# Shaping a nanobody against an acylphosphatase

Our starting design is a 115-residue nanobody, modelled against loops and a neighbouring helix of an acylphosphatase from Selenomonadaceae. Every structure and verdict on binding here is computed, and none has been tested at the bench.

Here is the target: MSTVIRRYACAEGRVQGVGFRMFVRQQAVMRDITGWVKNMSDGTVTMELQGAADAVEAAFDAMRAGNMFIRVDHLTIEERALLDGERSFDVRY

And here is the starting nanobody: QVQLVESGGGLVQAGGSLRLSCAASGFIFGFYIMAWYRQAPGKEREWVAAILSDDGLTKYADSVKGRFTISRDNAKNTVYLQMNSLKPEDTAVYYCYVQNGGKYWGQGTQVTVSA

In silico complex, binder last:
């Protein structure tokens, strides 16, 4: 059983107005990751992901790969303390 | 499982038009991208156009901008490629593509543009 971790991340690139928050939510939900994702006024997208370490790493790898609309130029990742009782992955506004 | 069936290919003279269709069936939930790719004889498969499921945002390869239009009909779960002002270099097998949690390809439909 993989260790549960929590990570904060800040994505830079073509990440707003291109379906990125919904993409992140999809990646999280399919991997049983809880947390949140939010557009920032400076054009970045920030998030926190909590789940099995291999699942969280796979979600970040999918973000780095991007798609035809999403281009992540830089992904800054920081450790965070676990949250008890978090059961969903929310898109914040 | 997702199944993709292309139609609408054929033989057309340069300057003509064709409309390709790709009917998707099976399990598609959430965010996804639908796209068209093409492969000419002896060449690598190349991307042509894409449409995002949520916002309807579209994107085109430079070689087809202004001539091709991708669209979709959510009720029929179908994506279209309207191809206008066709050129002999547009001759290829055109493939429908869907990306969500997985990657899915159709069998392809032949487009042949004669001079």
């Amino acid at each position: 059983m993989s260790t549960v971790i929590r990570r904060y991340a800040c994505a830079e690139g073509r990440v707003q107005g291109v379906g990125f928050r919904m993409f992140v939510r999809q990646q999280a939900v399919m991997r049983d990751i809880t947390g949140w994702v939010k557009n920032m006024s400076d054009g970045t997208v920030t998030m926190e992901l909590q789940g099995a370490a291999d699942a969280v790493e796979a979600a970040f790898d999918a973000m780095r790969a991007g798609n035809m609309f999403i281009r992540v130029d830089h992904l800054t990742i920081e450790e965070r303390a676990l949250l008890d009782g978090e059961r969903s992955f929310d898109v914040r506004y | 499982q997702v199944q993709l069936v292309e139609s609408g290919g054929g033989l057309v003279q340069a300057g003509g038009s064709l409309r390709l269709s790709c009917a998707a069936s099976g399990f598609i939930f959430g965010f996804y991208i639908m796209a068209w790719y093409r492969q000419a004889p002896g060449k690598e498969r190349e991307w042509v156009a894409a449409i995002l499921s949520d916002d309807g945002l579209t994107k085109y390869a430079d070689s087809v901008k202004g001539r091709f239009t991708i669209s979709r009909d959510n009720a029929k779960n179908t994506v279209y490629l309207q191809m206008n002002s066709l050129k002999p270099e547009d001759t290829a097998v055109y493939y429908c593509y869907v990306q969500n949690g997985g990657k899915y390809w159709g069998q392809g439909t032949q487009v042949t543009v004669s001079a």

We number straight along each chain, with no antibody scheme, and mutations are always in the nanobody. Its Phe31, in CDR1, lies against the target's Gly19, Phe23 and Gln26, with a backbone hydrogen bond to Gln26. Its Ile33, Ala35, Trp47, Ala50, Leu52 and Leu57 gather around the target's Asn67, Met68 and Phe69 loop, with Leu57 also reaching Val18. The binder's Lys59 rests on the target's Phe69 and hydrogen-bonds to the Met68 backbone, close to the like charge of Arg14.

## 1. Thr58Val

Here is the call for Thr58Val: predicted binding is about flat. This CDR2 threonine only grazes the target's Phe69, and so does valine. Trading a hydroxyl for a methyl apparently matters little with so little contact. We keep the starting design as the running best.

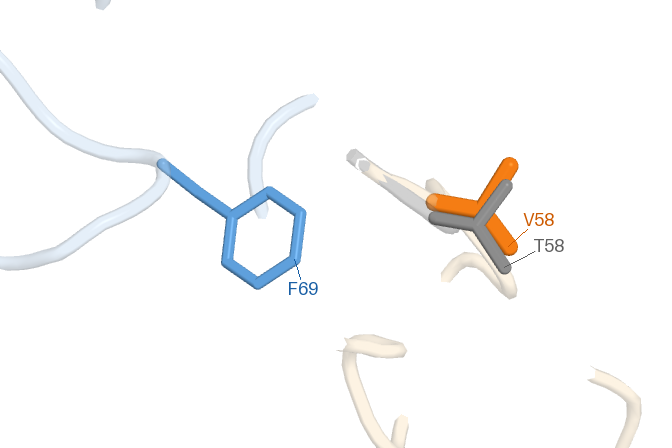
Thr58Val beside the target's Phe69, with the old side chain gray, the new one orange and the target blue. Dashes in these pictures mark polar contacts in a single prediction; a bond that most other predictions lack is treated as absent in the text.

## 2. Ile51Trp

With Ile51Trp, predicted affinity for the target worsens. This CDR2 isoleucine hardly meets the target's Phe69, and the variant cannot be placed reliably. Position 51 usually faces a nanobody's own core, so a bulky indole may disturb the loop. Isoleucine stays.

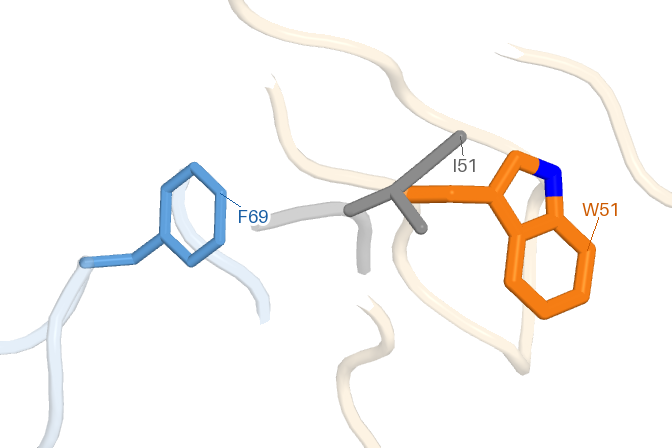
Ile51Trp near the target's Phe69.

## 3. Ile51Leu

From what the model says, Ile51Leu likely diminishes binding. Leucine merely moves a branch in the side chain, yet the docking becomes uncertain. Isoleucine's faint contact with the target's Phe69 doesn't explain that, and we leave the running best alone.

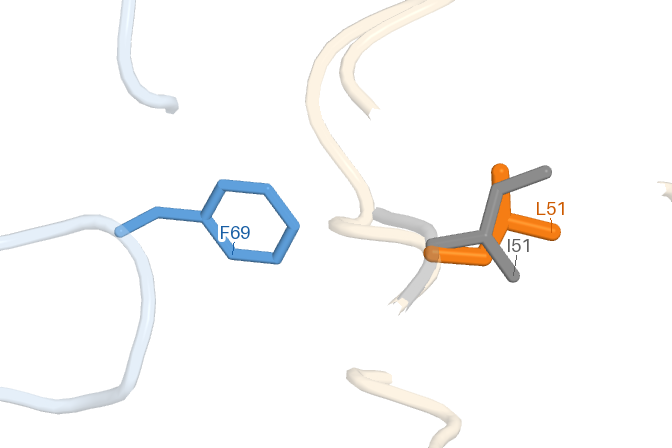
Ile51Leu, overlaid on the earlier design's pose, near the target's Phe69.

## 4. Leu52Phe

Introduced into the running best, Leu52Phe produces a predicted loss in binding. This CDR2 leucine sits against the target's Phe69, whereas the variant finds no dependable position. A rigid ring may fit less well than the branched chain, so we retain leucine.

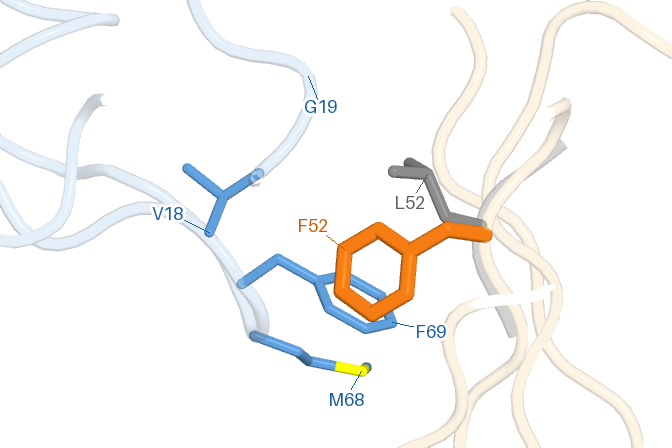
Leu52Phe, overlaid on the earlier design's pose, with the target's Val18, Gly19, Met68 and Phe69.

## 5. Thr58Trp

The Thr58Trp variant probably binds about as strongly as the running best. Even tryptophan only brushes the target's Phe69, suggesting that this position points away from the interface. Elsewhere, the binder's Asp55 gains a hydrogen bond to the target's Gly19 backbone, with no evident benefit. Threonine stays.

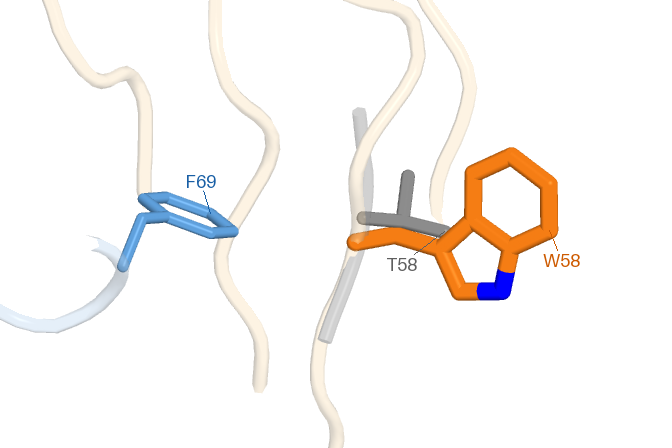
Thr58Trp beside the target's Phe69.

## 6. Gly30Tyr, Ile33Trp and Thr58Met

The call for Gly30Tyr, Ile33Trp and Thr58Met together is that predicted binding is down. In CDR1, Gly30 skims the target's Gln26 and Ile33 leans on its Asn67 and Phe69, while CDR2's Thr58 is peripheral. The variant has no trustworthy placement. Position 58's tolerance makes the enlarged CDR1 residues likelier suspects, but we can't separate the three, and we keep none.

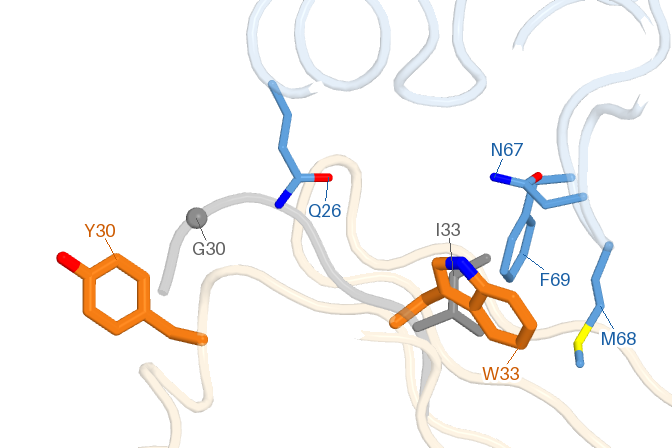
Ile33Trp and Gly30Tyr, overlaid on the earlier design's pose, with the target's Gln26, Asn67, Met68 and Phe69.

## 7. Ile33Thr

We log Ile33Thr, and computed affinity worsens. Isoleucine offers the target's Asn67 and Phe69 a hydrocarbon surface, and with threonine the model is unsure where the nanobody sits. A shorter, more polar side chain plausibly covers that aromatic ring poorly. We keep isoleucine.

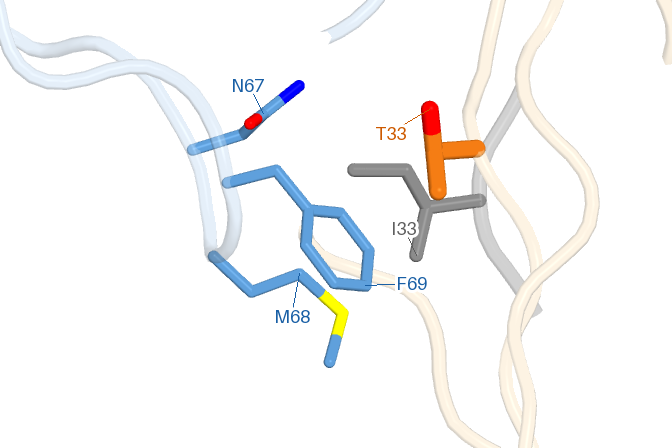
Ile33Thr with the target's Asn67, Met68 and Phe69.

## 8. Phe31Tyr

According to the model, Phe31Tyr likely enhances binding. The CDR1 ring still lies against the target's Gly19 and Phe23, and the backbone bond to Gln26 survives. Its packing shifts from Gln26 to Met22 and Ile70, and it gains a hydrogen bond to Asn67. The added hydroxyl seems to tie a ring resting on the target's helix to the adjacent loop. This becomes the running best.

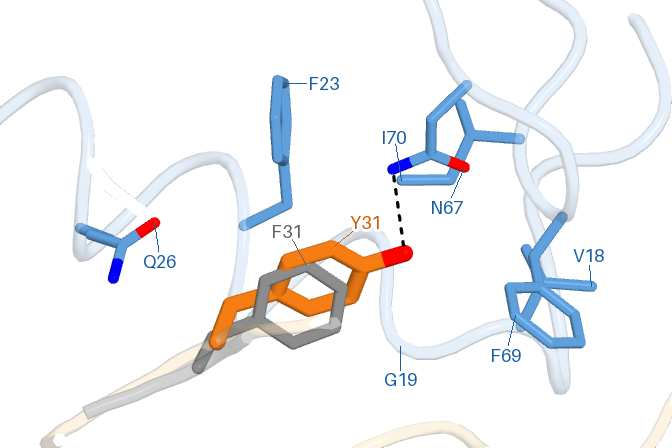
Phe31Tyr among the target's Gly19, Phe23, Gln26, Asn67 and Ile70.

## 9. Leu57Arg

Put into the running best, Leu57Arg produces a modelled loss in binding. This CDR2 leucine spans the target's Val18 and Phe69, and the arginine variant has no reliable docking. A charged group is probably a poor partner for those greasy side chains, so leucine remains.

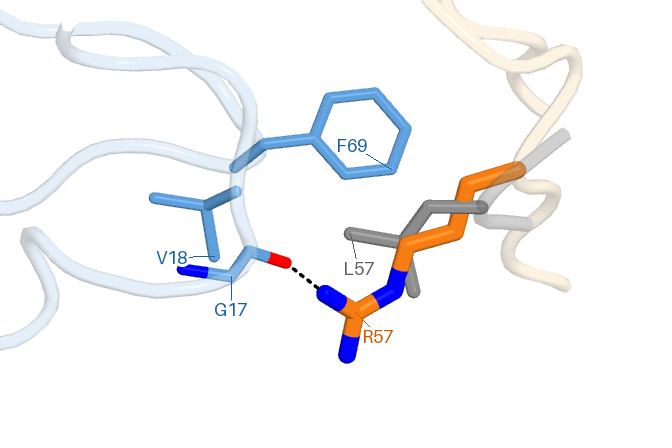
Leu57Arg with the target's Gly17, Val18 and Phe69.

## 10. Tyr31Leu

The Tyr31Leu variant is expected to bind less strongly. Tyrosine touches the target's Gly19, Met22, Phe23 and Ile70 and bonds to Asn67; with leucine, the arrangement becomes uncertain. Leucine has neither a flat ring nor a hydroxyl, so hydrophobicity alone seems insufficient. We keep tyrosine.

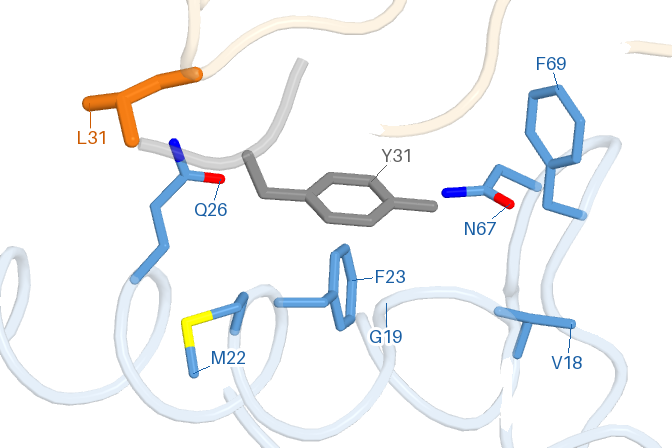
Tyr31Leu, overlaid on the earlier design's pose, with the target's Gly19, Met22, Phe23, Gln26 and Asn67.

## 11. Gly30Phe, Tyr31Asn and Leu52Ile

Here is the call for Gly30Phe, Tyr31Asn and Leu52Ile: predicted binding is sharply down. Together they add bulk beside the target's Gln26, remove the ring against its helix, and reshape a residue now touching both its Val18 and Phe69. No convincing complex emerges. Losing tyrosine is a plausible cause, though this round can't isolate it. We discard all three.

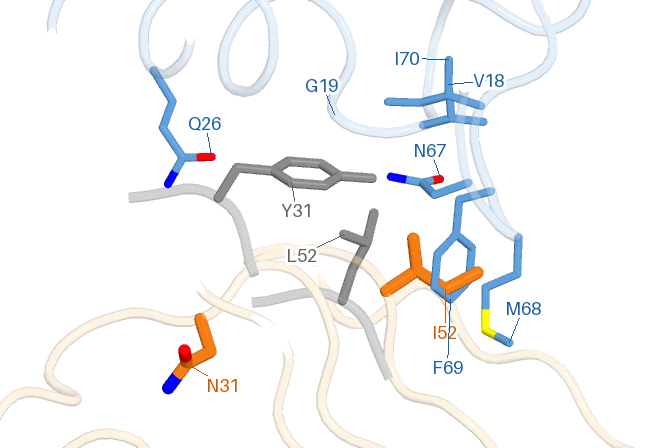
Tyr31Asn and Leu52Ile, overlaid on the earlier design's pose, with the target's Val18, Gly19, Gln26, Asn67 and Phe69.

## 12. Gln99Glu, Asn100Trp and Gly101Leu

With Gln99Glu, Asn100Trp and Gly101Leu, predicted affinity improves. None of the original CDR3 residues holds a steady contact with the target. Now Glu99 brushes the target's Asn67, Trp100 brushes its Gln26, and Leu101 settles against that same glutamine. Larger side chains seem to bring an idle loop within reach of the helix. The credit belongs to the set, and all three enter the running best.

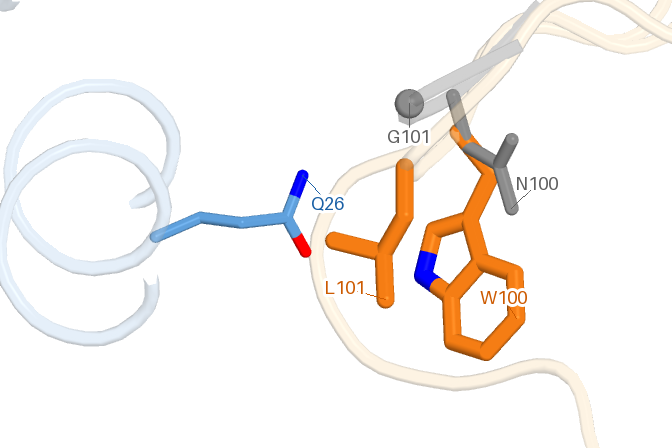
Gly101Leu and Asn100Trp beside the target's Gln26.

## 13. Tyr31Asn

From what the model says, Tyr31Asn likely diminishes binding a great deal. Asparagine keeps the backbone bond to the target's Gln26 and touches Met22, but gives up Gly19, Phe23, Ile70 and the Asn67 bond. The binder's Leu52 also loses the target's Val18, and its Leu101 loses Gln26. A small amide apparently cannot fill this site, and the loosening may spread. Tyrosine stays.

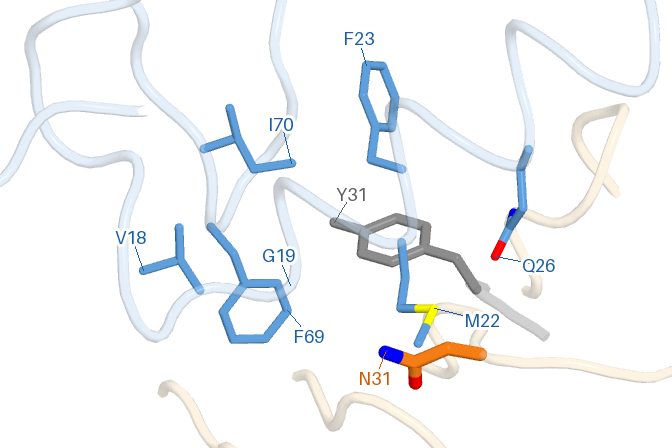
Tyr31Asn with the target's Gly19, Met22, Phe23, Gln26 and Ile70.

## 14. Tyr31Glu

Introduced into the running best, Tyr31Glu produces a large predicted loss. Of tyrosine's contacts, only the backbone bond to the target's Gln26 remains, and that needs no particular side chain. A carboxylate likely suits the nonpolar surroundings badly, so we pass it over.

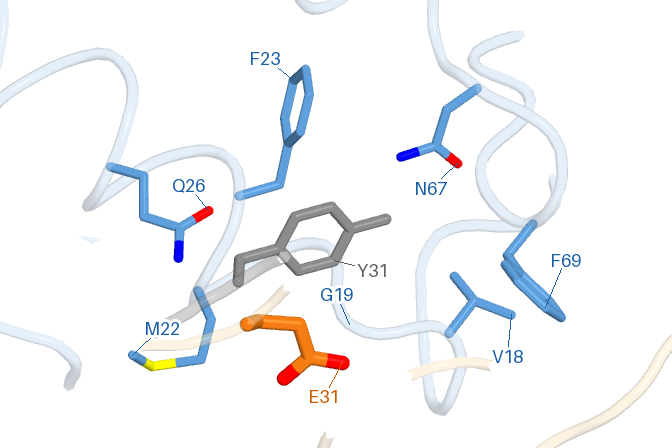
Tyr31Glu with the target's Gly19, Met22, Phe23, Gln26 and Asn67.

## 15. Asp54Val

The Asp54Val variant is predicted to bind more strongly. This CDR2 aspartate has no lasting contact, whereas valine nestles against the target's Met22. Offering methionine a small hydrophobic partner in place of a charge seems worthwhile, even though the binder's Leu52 slips off the target's Val18. Valine joins the running best.

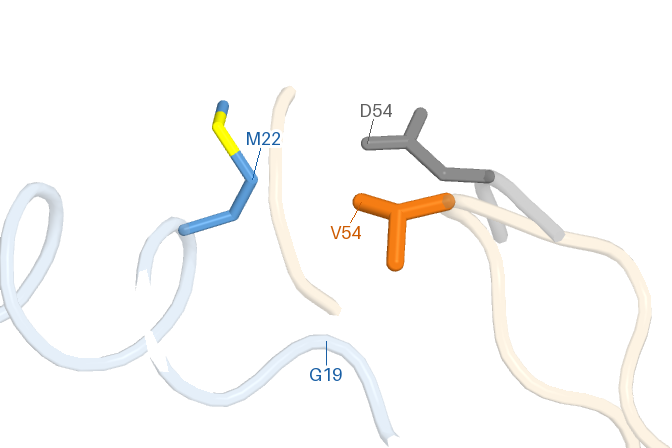
Asp54Val near the target's Gly19 and Met22.

## 16. Asp55Asn

The call for Asp55Asn is that modelled binding is up. Next door in CDR2, aspartate only skims the target's Gly19, while asparagine hydrogen-bonds to its Gly17 backbone. The amide can donate to a carbonyl, which a carboxylate cannot, and that may explain the gain. The binder's Leu52 also recovers the target's Val18. We carry asparagine forward.

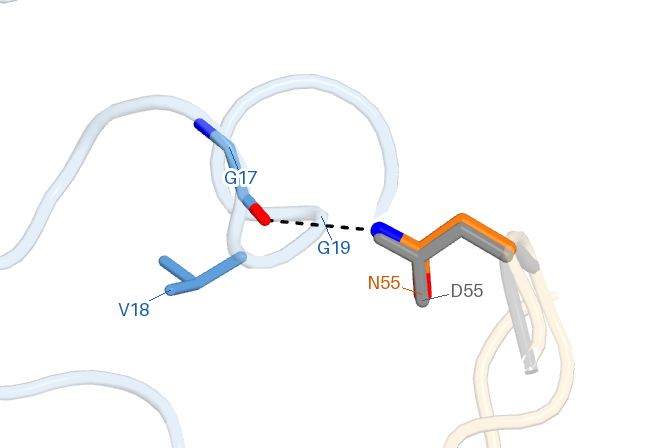
Asp55Asn beside the target's Gly17, Val18 and Gly19.

## 17. Tyr31Thr, Leu52Tyr and Asn55Tyr

We log Tyr31Thr, Leu52Tyr and Asn55Tyr, and predicted affinity worsens greatly. Thr31 keeps the target's Met22, Phe23 and the backbone bond to Gln26, but loses Gly19, Ile70 and Asn67. Tyr55 gives up the Gly17 bond and only grazes that loop.

Some contacts appear: the binder's Tyr52 and Val54 reach the target's Gly19, and Leu101, whose contact comes and goes, meets Gln26. These apparently cannot offset the losses, though we can't apportion the blame. The running best stands.

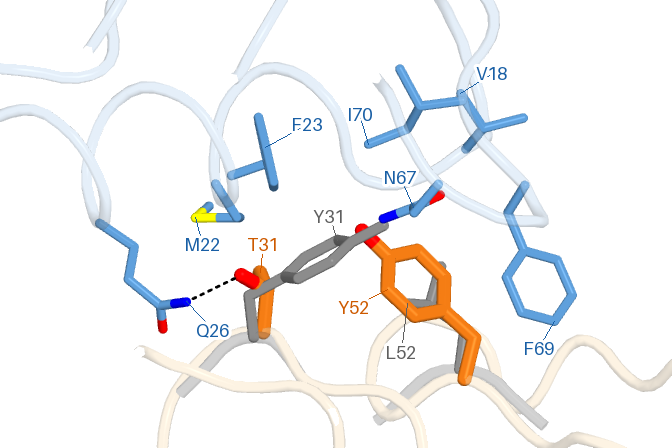
Tyr31Thr and Leu52Tyr with the target's Val18, Met22, Phe23, Gln26 and Phe69.

## 18. Ile51Leu

By the model's account, Ile51Leu likely has little effect on binding here. Both side chains make only glancing contact with the target's Phe69. This same mutation fares worse in the starting design; perhaps the developed interface absorbs a small disturbance, but the contacts don't tell us. We keep isoleucine.

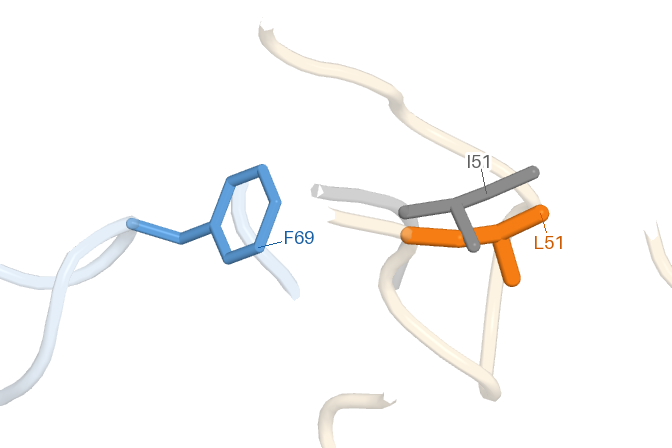
Ile51Leu beside the target's Phe69.

## 19. Tyr31Trp

Placed in the running best, Tyr31Trp produces a large predicted loss in binding. Tryptophan retains tyrosine's packing partners and the backbone bond to the target's Gln26, and adds a bond to the Gly19 backbone. The binder's Trp100 and Leu101 engage Gln26 too. However, the hydrogen bond to the target's Asn67 becomes simple packing. That change, or strain from the larger ring, may contribute, but the contacts don't explain so large a drop. Tyrosine stays.

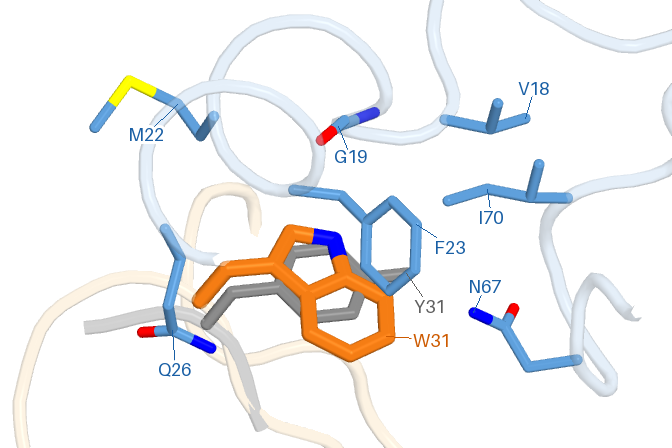
Tyr31Trp among the target's Gly19, Met22, Phe23, Gln26, Asn67 and Ile70.

## What this target wants

The overall best comes from round 16 and carries Phe31Tyr, Asp54Val, Asp55Asn, Gln99Glu, Asn100Trp and Gly101Leu. It is predicted to bind far better than the start, with a confidently modelled interface.

Here is its sequence: QVQLVESGGGLVQAGGSLRLSCAASGFIFGYYIMAWYRQAPGKEREWVAAILSVNGLTKYADSVKGRFTISRDNAKNTVYLQMNSLKPEDTAVYYCYVEWLGKYWGQGTQVTVSA

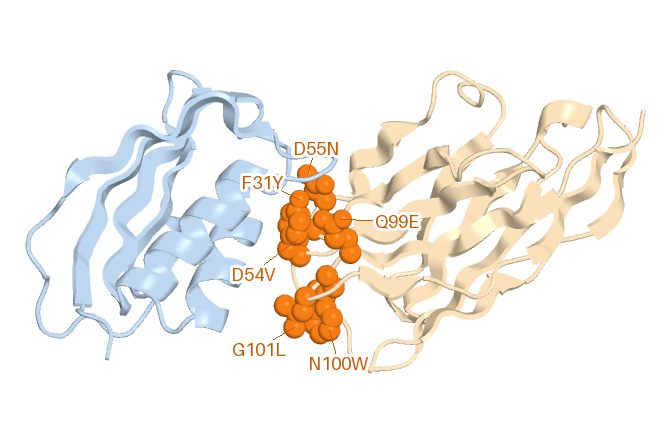
The final complex, with the target pale blue, the binder pale orange and the side chains that differ from the start as orange spheres.

The predictions favor tyrosine at binder position 31, with its ring among the target's Gly19, Met22, Phe23 and Ile70 and a hydrogen bond to Asn67. Phenylalanine serves less well, and leucine, asparagine, glutamate and tryptophan all fall short.

Around the target's Val18, Met68 and Phe69, they favor keeping the binder's hydrophobic Ile33, Leu52 and Leu57. Trp47, Ala50 and Lys59 also hold this patch, though we never vary them. At the rim, they favor a small hydrophobic residue at 54 for the target's Met22 and a neutral amide at 55 for its Gly17 backbone. In CDR3 they favor Glu99, Trp100 and Leu101 as a set, with the leucine ending up against the target's Met30.

Position 58 tolerates valine or tryptophan without predicted gain, and 51 is safest as isoleucine. The predictions argue against a polar residue at 33, a ring at 52, a charge at 57 and, above all, giving up the tyrosine at 31.